Exploring a minibinder interface with a Nocardia panacis ABM domain protein

The target is an ABM domain-containing protein from Nocardia panacis, and the sequence shown may be one domain of it. The site is mostly helical, with some strand and loop, and mixes charged side chains with nonpolar ones.

Target sequence: MDYRAVAEAIGEASDRAVIVGAVFTAAPGKAEMIAEALRGARDQVREHEVGNTHYHLARSGDRFIAYERYVSRSAFDEHRRSPAVASLFAFFEREEVLAGPPEIEFYTEL

Starting minibinder, 91 residues: DRRQRLLTDLIGYLRIFFATGIDDEDRAENRRILAEFKKLLKSKGFSSDFDELKKDPEKADRILRDALEFLRKQPTFEDDPFVEKFYAAVR

The two are predicted to dock like this:
Amino acid sequence: MDYRAVAEAIGEASDRAVIVGAVFTAAPGKAEMIAEALRGARDQVREHEVGNTHYHLARSGDRFIAYERYVSRSAFDEHRRSPAVASLFAFFEREEVLAGPPEIEFYTEL
Amino acid sequence: DRRQRLLTDLIGYLRIFFATGIDDEDRAENRRILAEFKKLLKSKGFSSDFDELKKDPEKADRILRDALEFLRKQPTFEDDPFVEKFYAAVR
Repeated sequence: MDYRAVAEAIGEASDRAVIVGAVFTAAPGKAEMIAEALRGARDQVREHEVGNTHYHLARSGDRFIAYERYVSRSAFDEHRRSPAVASLFAFFEREEVLAGPPEIEFYTEL
Repeated sequence: DRRQRLLTDLIGYLRIFFATGIDDEDRAENRRILAEFKKLLKSKGFSSDFDELKKDPEKADRILRDALEFLRKQPTFEDDPFVEKFYAAVR
């Protein structure tokens, strides 16, 4: 039995991918502003965050979803302290484009 | 107004930061920090409701400095690049 190999496997298992599911609902007449801002945030993440493997956006009328995958907790911690996040939510706060708080949930990858 | 914009940007950042607790431990720490932050605001005579707080621009300068000093002392925000950037802007 190789205890070093087992210890490495346990360590790798403890640093699991972080999946984010987010829902944004536009205030009346604001959907195009949200679409543009979300595409901008996606472009920044794809360009700057090597720990992000997926950033997918979809829309149904005034309702938007984002599916995001980060390779580790550390990668997500870097993301939530990033210019992409800060700029997006400063914009949402200034322009009051959301009908209510976004719904943000975290998942373990199956 | 530069101070009002900084306040609004900080509020936007804090809303999302406190909403992105990955697990129960993160969420509990977020609740603790938010509760202490709200106590600070009340102790200085400000609203602890972010929507009401951002409507009070005449006190933005004092609110920003005190808020950022508080946040910088929290382990969660140690070396946080935005908190440090905002603090440098108001110091």

Every structure and outcome here comes from computation, with nothing measured. Each candidate carries one substitution in the binder and is compared with the reference, the best design so far.

What happens with Leu40→His, at a position in the binder's second helix that has no consistent contact with the target? The candidate scores above the starting design and becomes the reference. His40 makes no consistent contact either, although binder Asp26 gains a salt bridge to target Arg80. Any effect is probably indirect, and the contacts do not settle its cause.

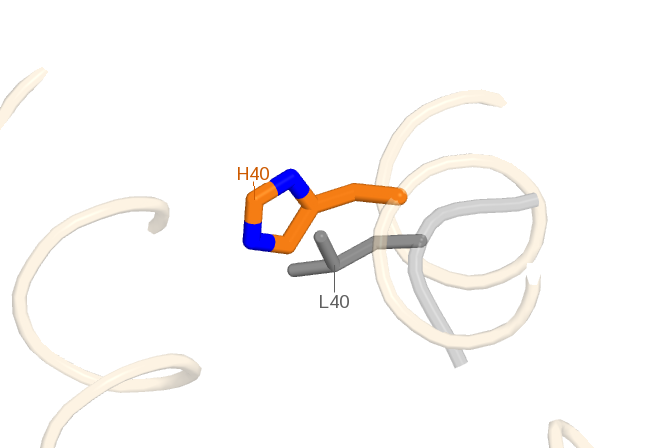
Leu40→His has no target residue near enough to draw; close-ups show the old side chain in gray, the new one in orange and target residues in blue. These views use one predicted model apiece and draw its polar contacts as dashes; the discussion ignores those that don't recur across predictions.

Binder Ile11, in the first helix, rests against target Glu93, so how does Ile11→Ala fare? Predicted binding is much weaker, and Ile11 stays. Alanine hardly reaches the glutamate. The larger side chain probably supplies useful packing, since even a charged residue has a carbon stem for a nonpolar neighbor to cover.

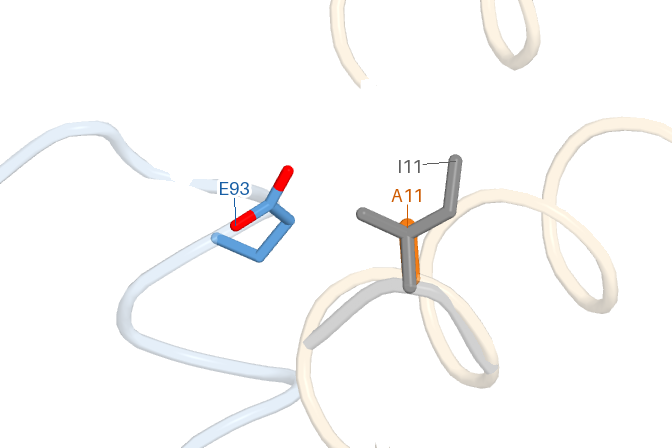
Ile11→Ala is shown beside target Glu93.

What does Arg15→Asn do, given that this first-helix arginine forms a salt bridge with target Glu93? The calculation disfavors it, and the reference stands. Asn15 offers a hydrogen bond in place of the charge pair, while binder Asp80 loses its packing against target Arg81. Either change may contribute to the cost in this design.

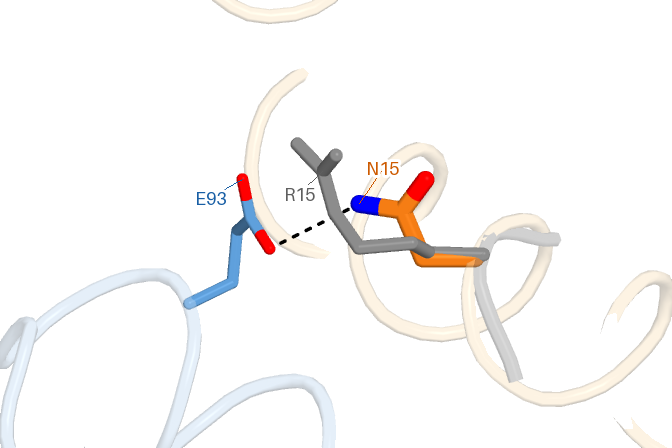
Arg15→Asn is shown with target Glu93.

Binder Asp9, also in the first helix, lies against target Ala90 and pairs with the charge of target Arg94; what follows from Asp9→Asn? The candidate scores far below the reference and is dropped. It cannot be placed reliably on the target, so its contacts are unknown. Asparagine is close to aspartate in size but neutral, which suggests that the negative charge matters here.

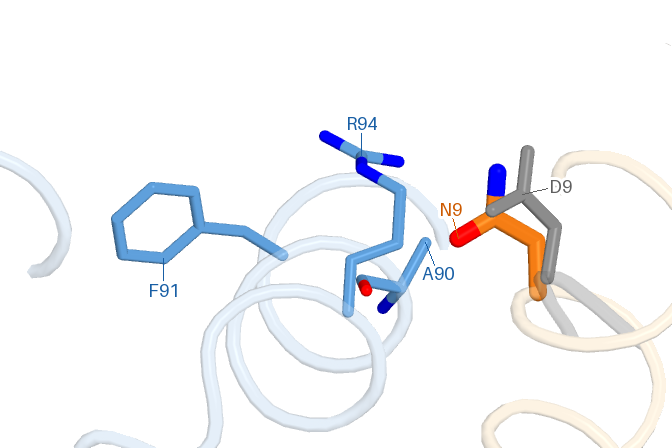
Asp9→Asn is laid onto the reference pose, with target Ala90, Phe91 and Arg94.

Does Asp26→Glu make a difference in the second helix, where the aspartate has a salt bridge to target Arg80? Predicted binding is about the same, so Asp26 remains. The longer glutamate pairs with both Arg73 and Arg80 of the target. These flexible arginines seem able to accommodate either acid.

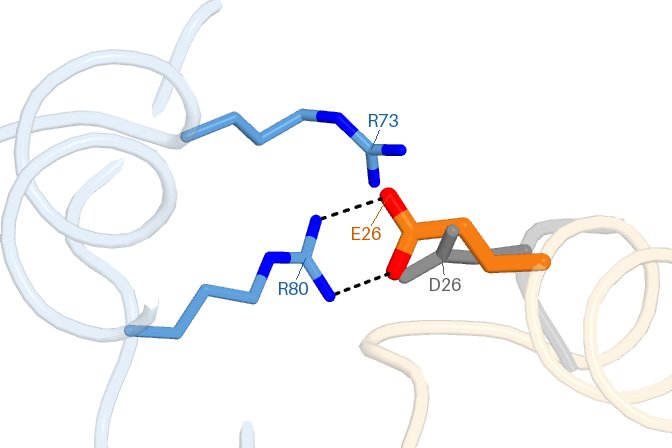
Asp26→Glu appears with target Arg73 and Arg80.

How about Thr76→Leu, at a binder loop position joined to target Arg81 by a backbone hydrogen bond? The modelled interface improves, and Leu76 joins His40 in the reference. The backbone bond persists, while the salt bridge between binder Asp26 and target Arg80 disappears. Leucine might suit the loop's local shape better, but the contacts do not explain the gain.

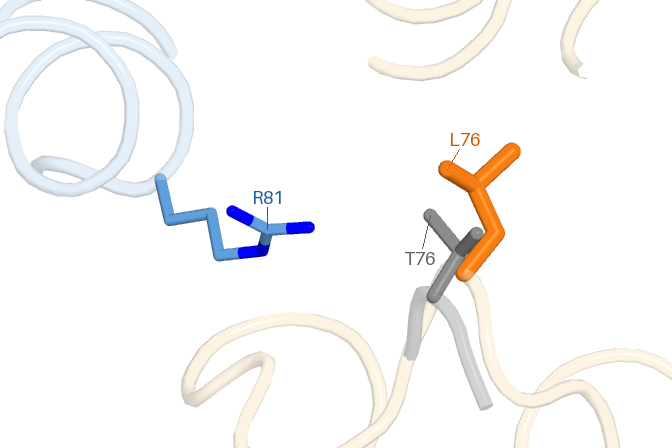
Thr76→Leu is drawn next to target Arg81.

Binder Thr8 sits in the first helix against target Glu93 and Arg94, so what comes of Thr8→Val? The candidate scores about level with the reference and is not kept. Valine touches the same residues with a methyl in place of the hydroxyl, suggesting that shape matters more here than polarity.

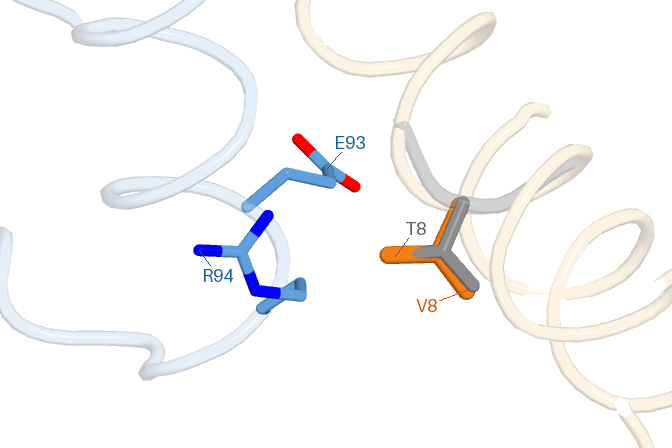
Thr8→Val is shown with target Glu93 and Arg94.

What is the effect of Thr20→Ile, where the loop threonine touches target Ile104 and Phe106 and has both a backbone and a further hydrogen bond to target Arg80? This substitution is expected to hurt, and Thr20 stays. Isoleucine keeps the packing and the backbone bond and adds contact with target Phe76. However, the other hydrogen bond goes, as does the contact of binder Arg5 with target Arg94. The added nonpolar contact apparently fails to repay those losses.

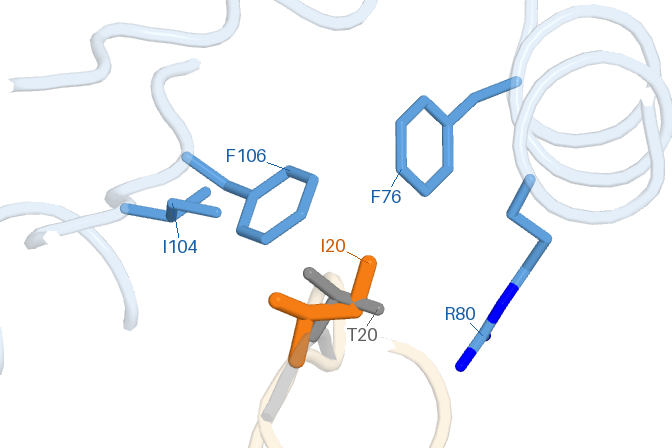
Thr20→Ile appears among target Phe76, Arg80, Ile104 and Phe106.

Binder Leu76 has its backbone hydrogen bond to target Arg81; how does the loop take Leu76→Lys? The modelled interface deteriorates, so leucine is retained. The backbone bond survives, but lysine brings a positive charge near target Arg80, and binder Phe17 loses its backbone hydrogen bond to that arginine. Repulsion is a likely cause, and the return of the salt bridge from binder Asp26 to target Arg80 does not make up for it.

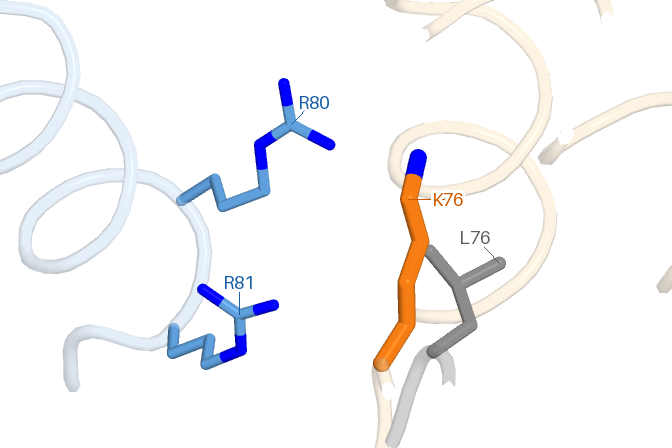
Leu76→Lys is drawn with target Arg80 and Arg81.

What about Phe82→Ile in the fifth helix, where the ring lies across target Arg81, Ser82, Pro83 and Ala86? Predicted binding is stronger, and the reference now carries Ile82 along with His40 and Leu76. Isoleucine meets the very same target residues. A smaller, branched side chain may fit this surface more comfortably, though the contacts alone do not show why.

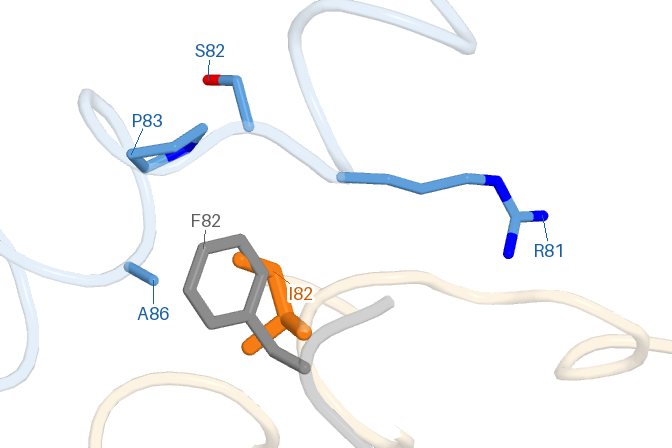
Phe82→Ile is shown with target Arg81, Ser82, Pro83 and Ala86.

Binder Gly12, in the first helix, only grazes target Phe89 and Glu93, so what does Gly12→Val bring? The calculation strongly disfavors it, and glycine stays. Valine presses against both residues, and binder Thr20 gains contact with target Phe76. Meanwhile binder Thr8 loses its packing with target Glu93 and Arg94, and binder Asp9 with target Ala90. The added bulk probably wedges this end of the helix away, where glycine allows a close approach.

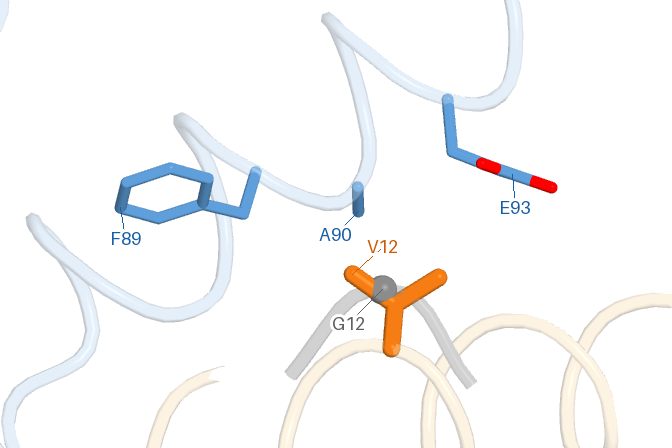
Gly12→Val appears with target Phe89, Ala90 and Glu93.

How does Gly21→Trp turn out, at a loop position that just brushes target Phe106? Predicted binding is essentially unchanged, and the reference holds. Tryptophan reaches target Ala5 and Ala7. Binder Thr20 trades target Ile104 for Phe76, while binder Ile22 trades target Val18 for Asp77 and gains a backbone hydrogen bond to target Arg73. Binder Phe17 loses its backbone bond to target Arg80. The gains and losses appear to cancel.

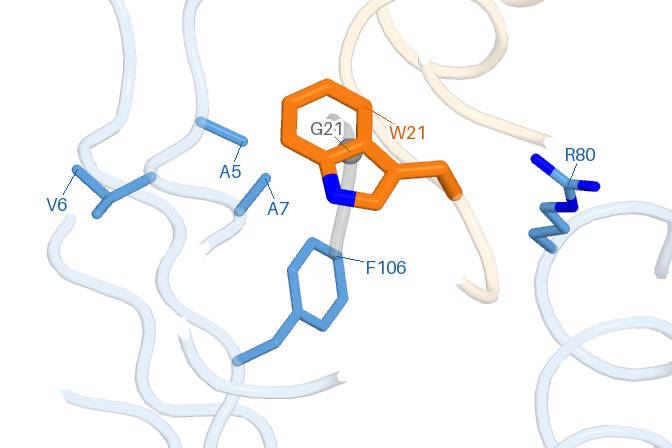
Gly21→Trp is drawn with target Ala5, Val6, Ala7, Arg80 and Phe106.

Binder Ile16, in the first helix, contacts target Phe89 and Ile104; what results from Ile16→Trp? The calculation has no clear preference, so Ile16 remains. Tryptophan keeps both partners, adds target Phe76, His79, Arg80 and Val85, and hydrogen bonds to the backbone of that arginine. Binder Arg15, Thr20 and Asn30 also gain contacts. There seems to be room for the ring, but the cost of fitting it may offset the broader contact.

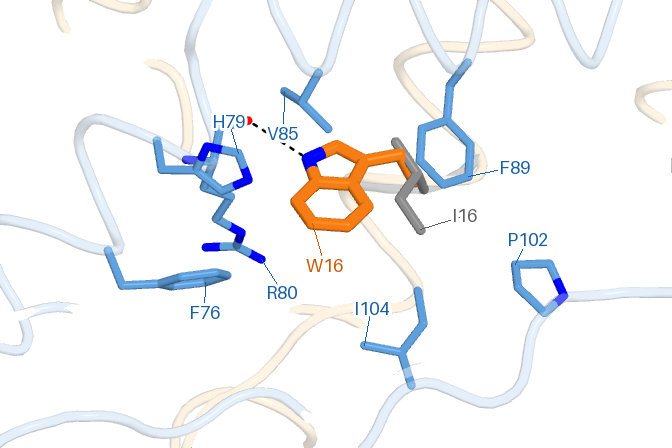
Ile16→Trp is shown among target Phe76, His79, Arg80, Val85, Phe89, Pro102 and Ile104.

What does Asp80→Ser change, given that this loop aspartate lies against target Arg81 and forms a salt bridge with it? The candidate scores below the reference and is set aside. Serine has no lasting target contact. Binder Tyr13 and Pro81 also lose contact with target Arg81, and binder Ile11 with target Glu93, while the tyrosine instead meets target Val85 and the backbone of target Arg80. The aspartate probably holds its partner arginine where other binder residues can gather around it.

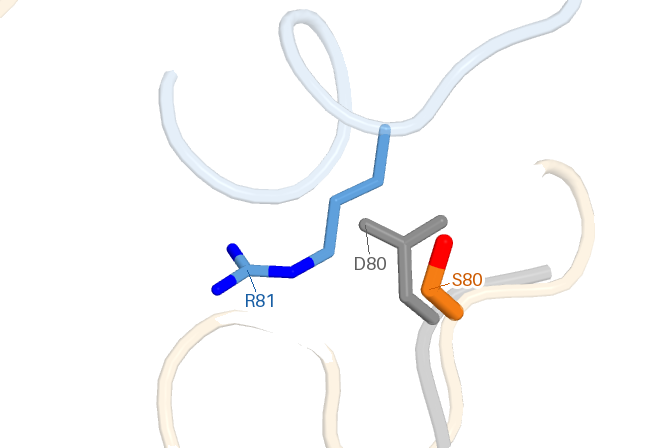
Asp80→Ser appears beside target Arg81.

Binder Phe77, in the same loop, makes only glancing contact with target Arg81, so does Phe77→Trp matter? It is expected neither to help nor to hurt, and is not carried forward. Tryptophan's contact is just as faint, which suggests that the extra ring area adds little to the interface.

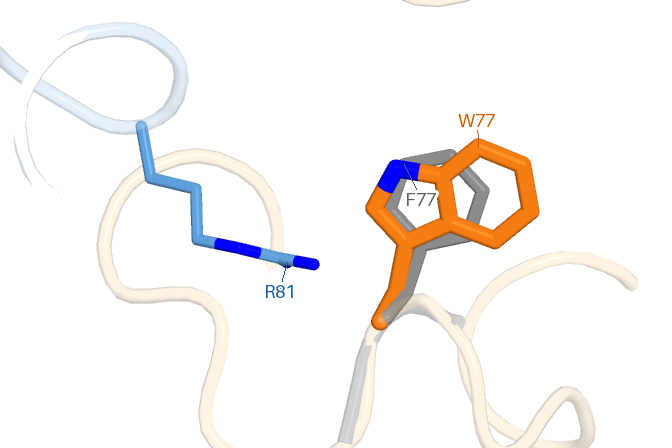
Phe77→Trp is drawn with target Arg81.

What happens when Arg15→Asn is made in the present reference, again replacing a salt bridge to target Glu93? This time the candidate scores about the same as the reference, and Arg15 stays. Asparagine again forms a hydrogen bond to the glutamate. The reference has acquired Leu76 and Ile82 since the earlier comparison, so the cost may depend on the surrounding design, although the local contacts do not explain the difference.

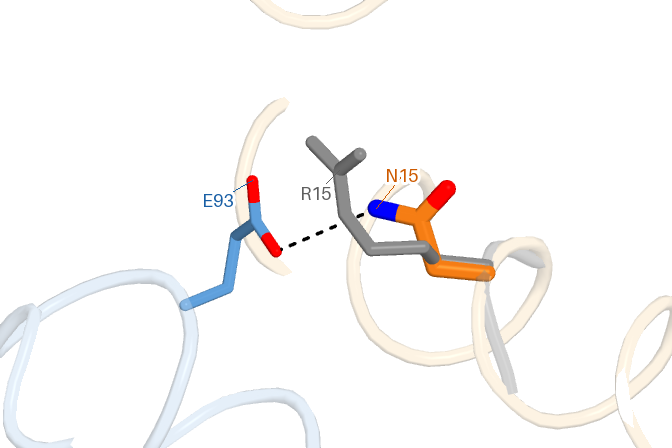
Arg15→Asn is shown in the later reference with target Glu93.

The best design overall combines Leu40→His, Thr76→Leu and Phe82→Ile. It scores far above the starting design, and its interface is predicted with confidence.

Final sequence: DRRQRLLTDLIGYLRIFFATGIDDEDRAENRRILAEFKKHLKSKGFSSDFDELKKDPEKADRILRDALEFLRKQPLFEDDPIVEKFYAAVR

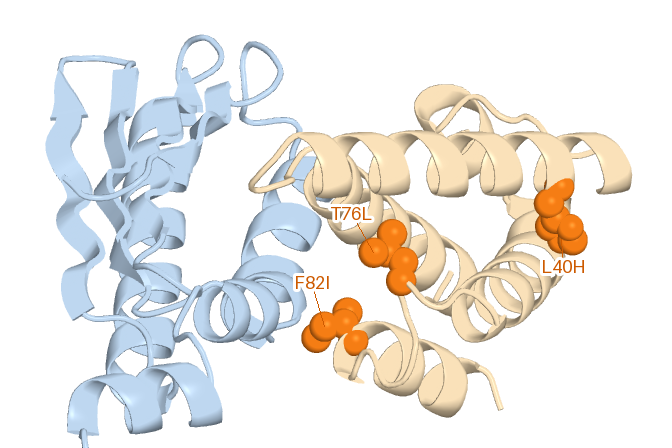
The final complex shows the target in pale blue and the binder in pale orange, with side chains that differ from the start as orange spheres.

The predictions favor a binder whose first helix lies close against target Phe89, Ala90, Glu93 and Arg94. On the binder, that means an acid at position 9, a substantial nonpolar side chain at 11 and glycine at 12. Position 8 accepts threonine or valine, and 16 accepts isoleucine or tryptophan. Arginine is the safer choice at 15, though its advantage over asparagine is inconsistent.

Around target Arg80 and Arg81, the calculation prefers threonine at binder position 20, leucine at 76, aspartate at 80 and isoleucine at 82, with either acid at 26 and histidine at 40, away from the interface. Binder Tyr13, Phe17, Ile22 and Pro81 add packing, and Asp23 and Lys54 add salt bridges, but no alternatives are tested there. The changes expected to hurt most are neutralizing binder Asp9, trimming Ile11 and crowding position 12. The predictions also argue against a positive charge at binder position 76, the loss of the acid at 80 or the hydroxyl at 20, and relying on larger rings simply because they touch more of the target.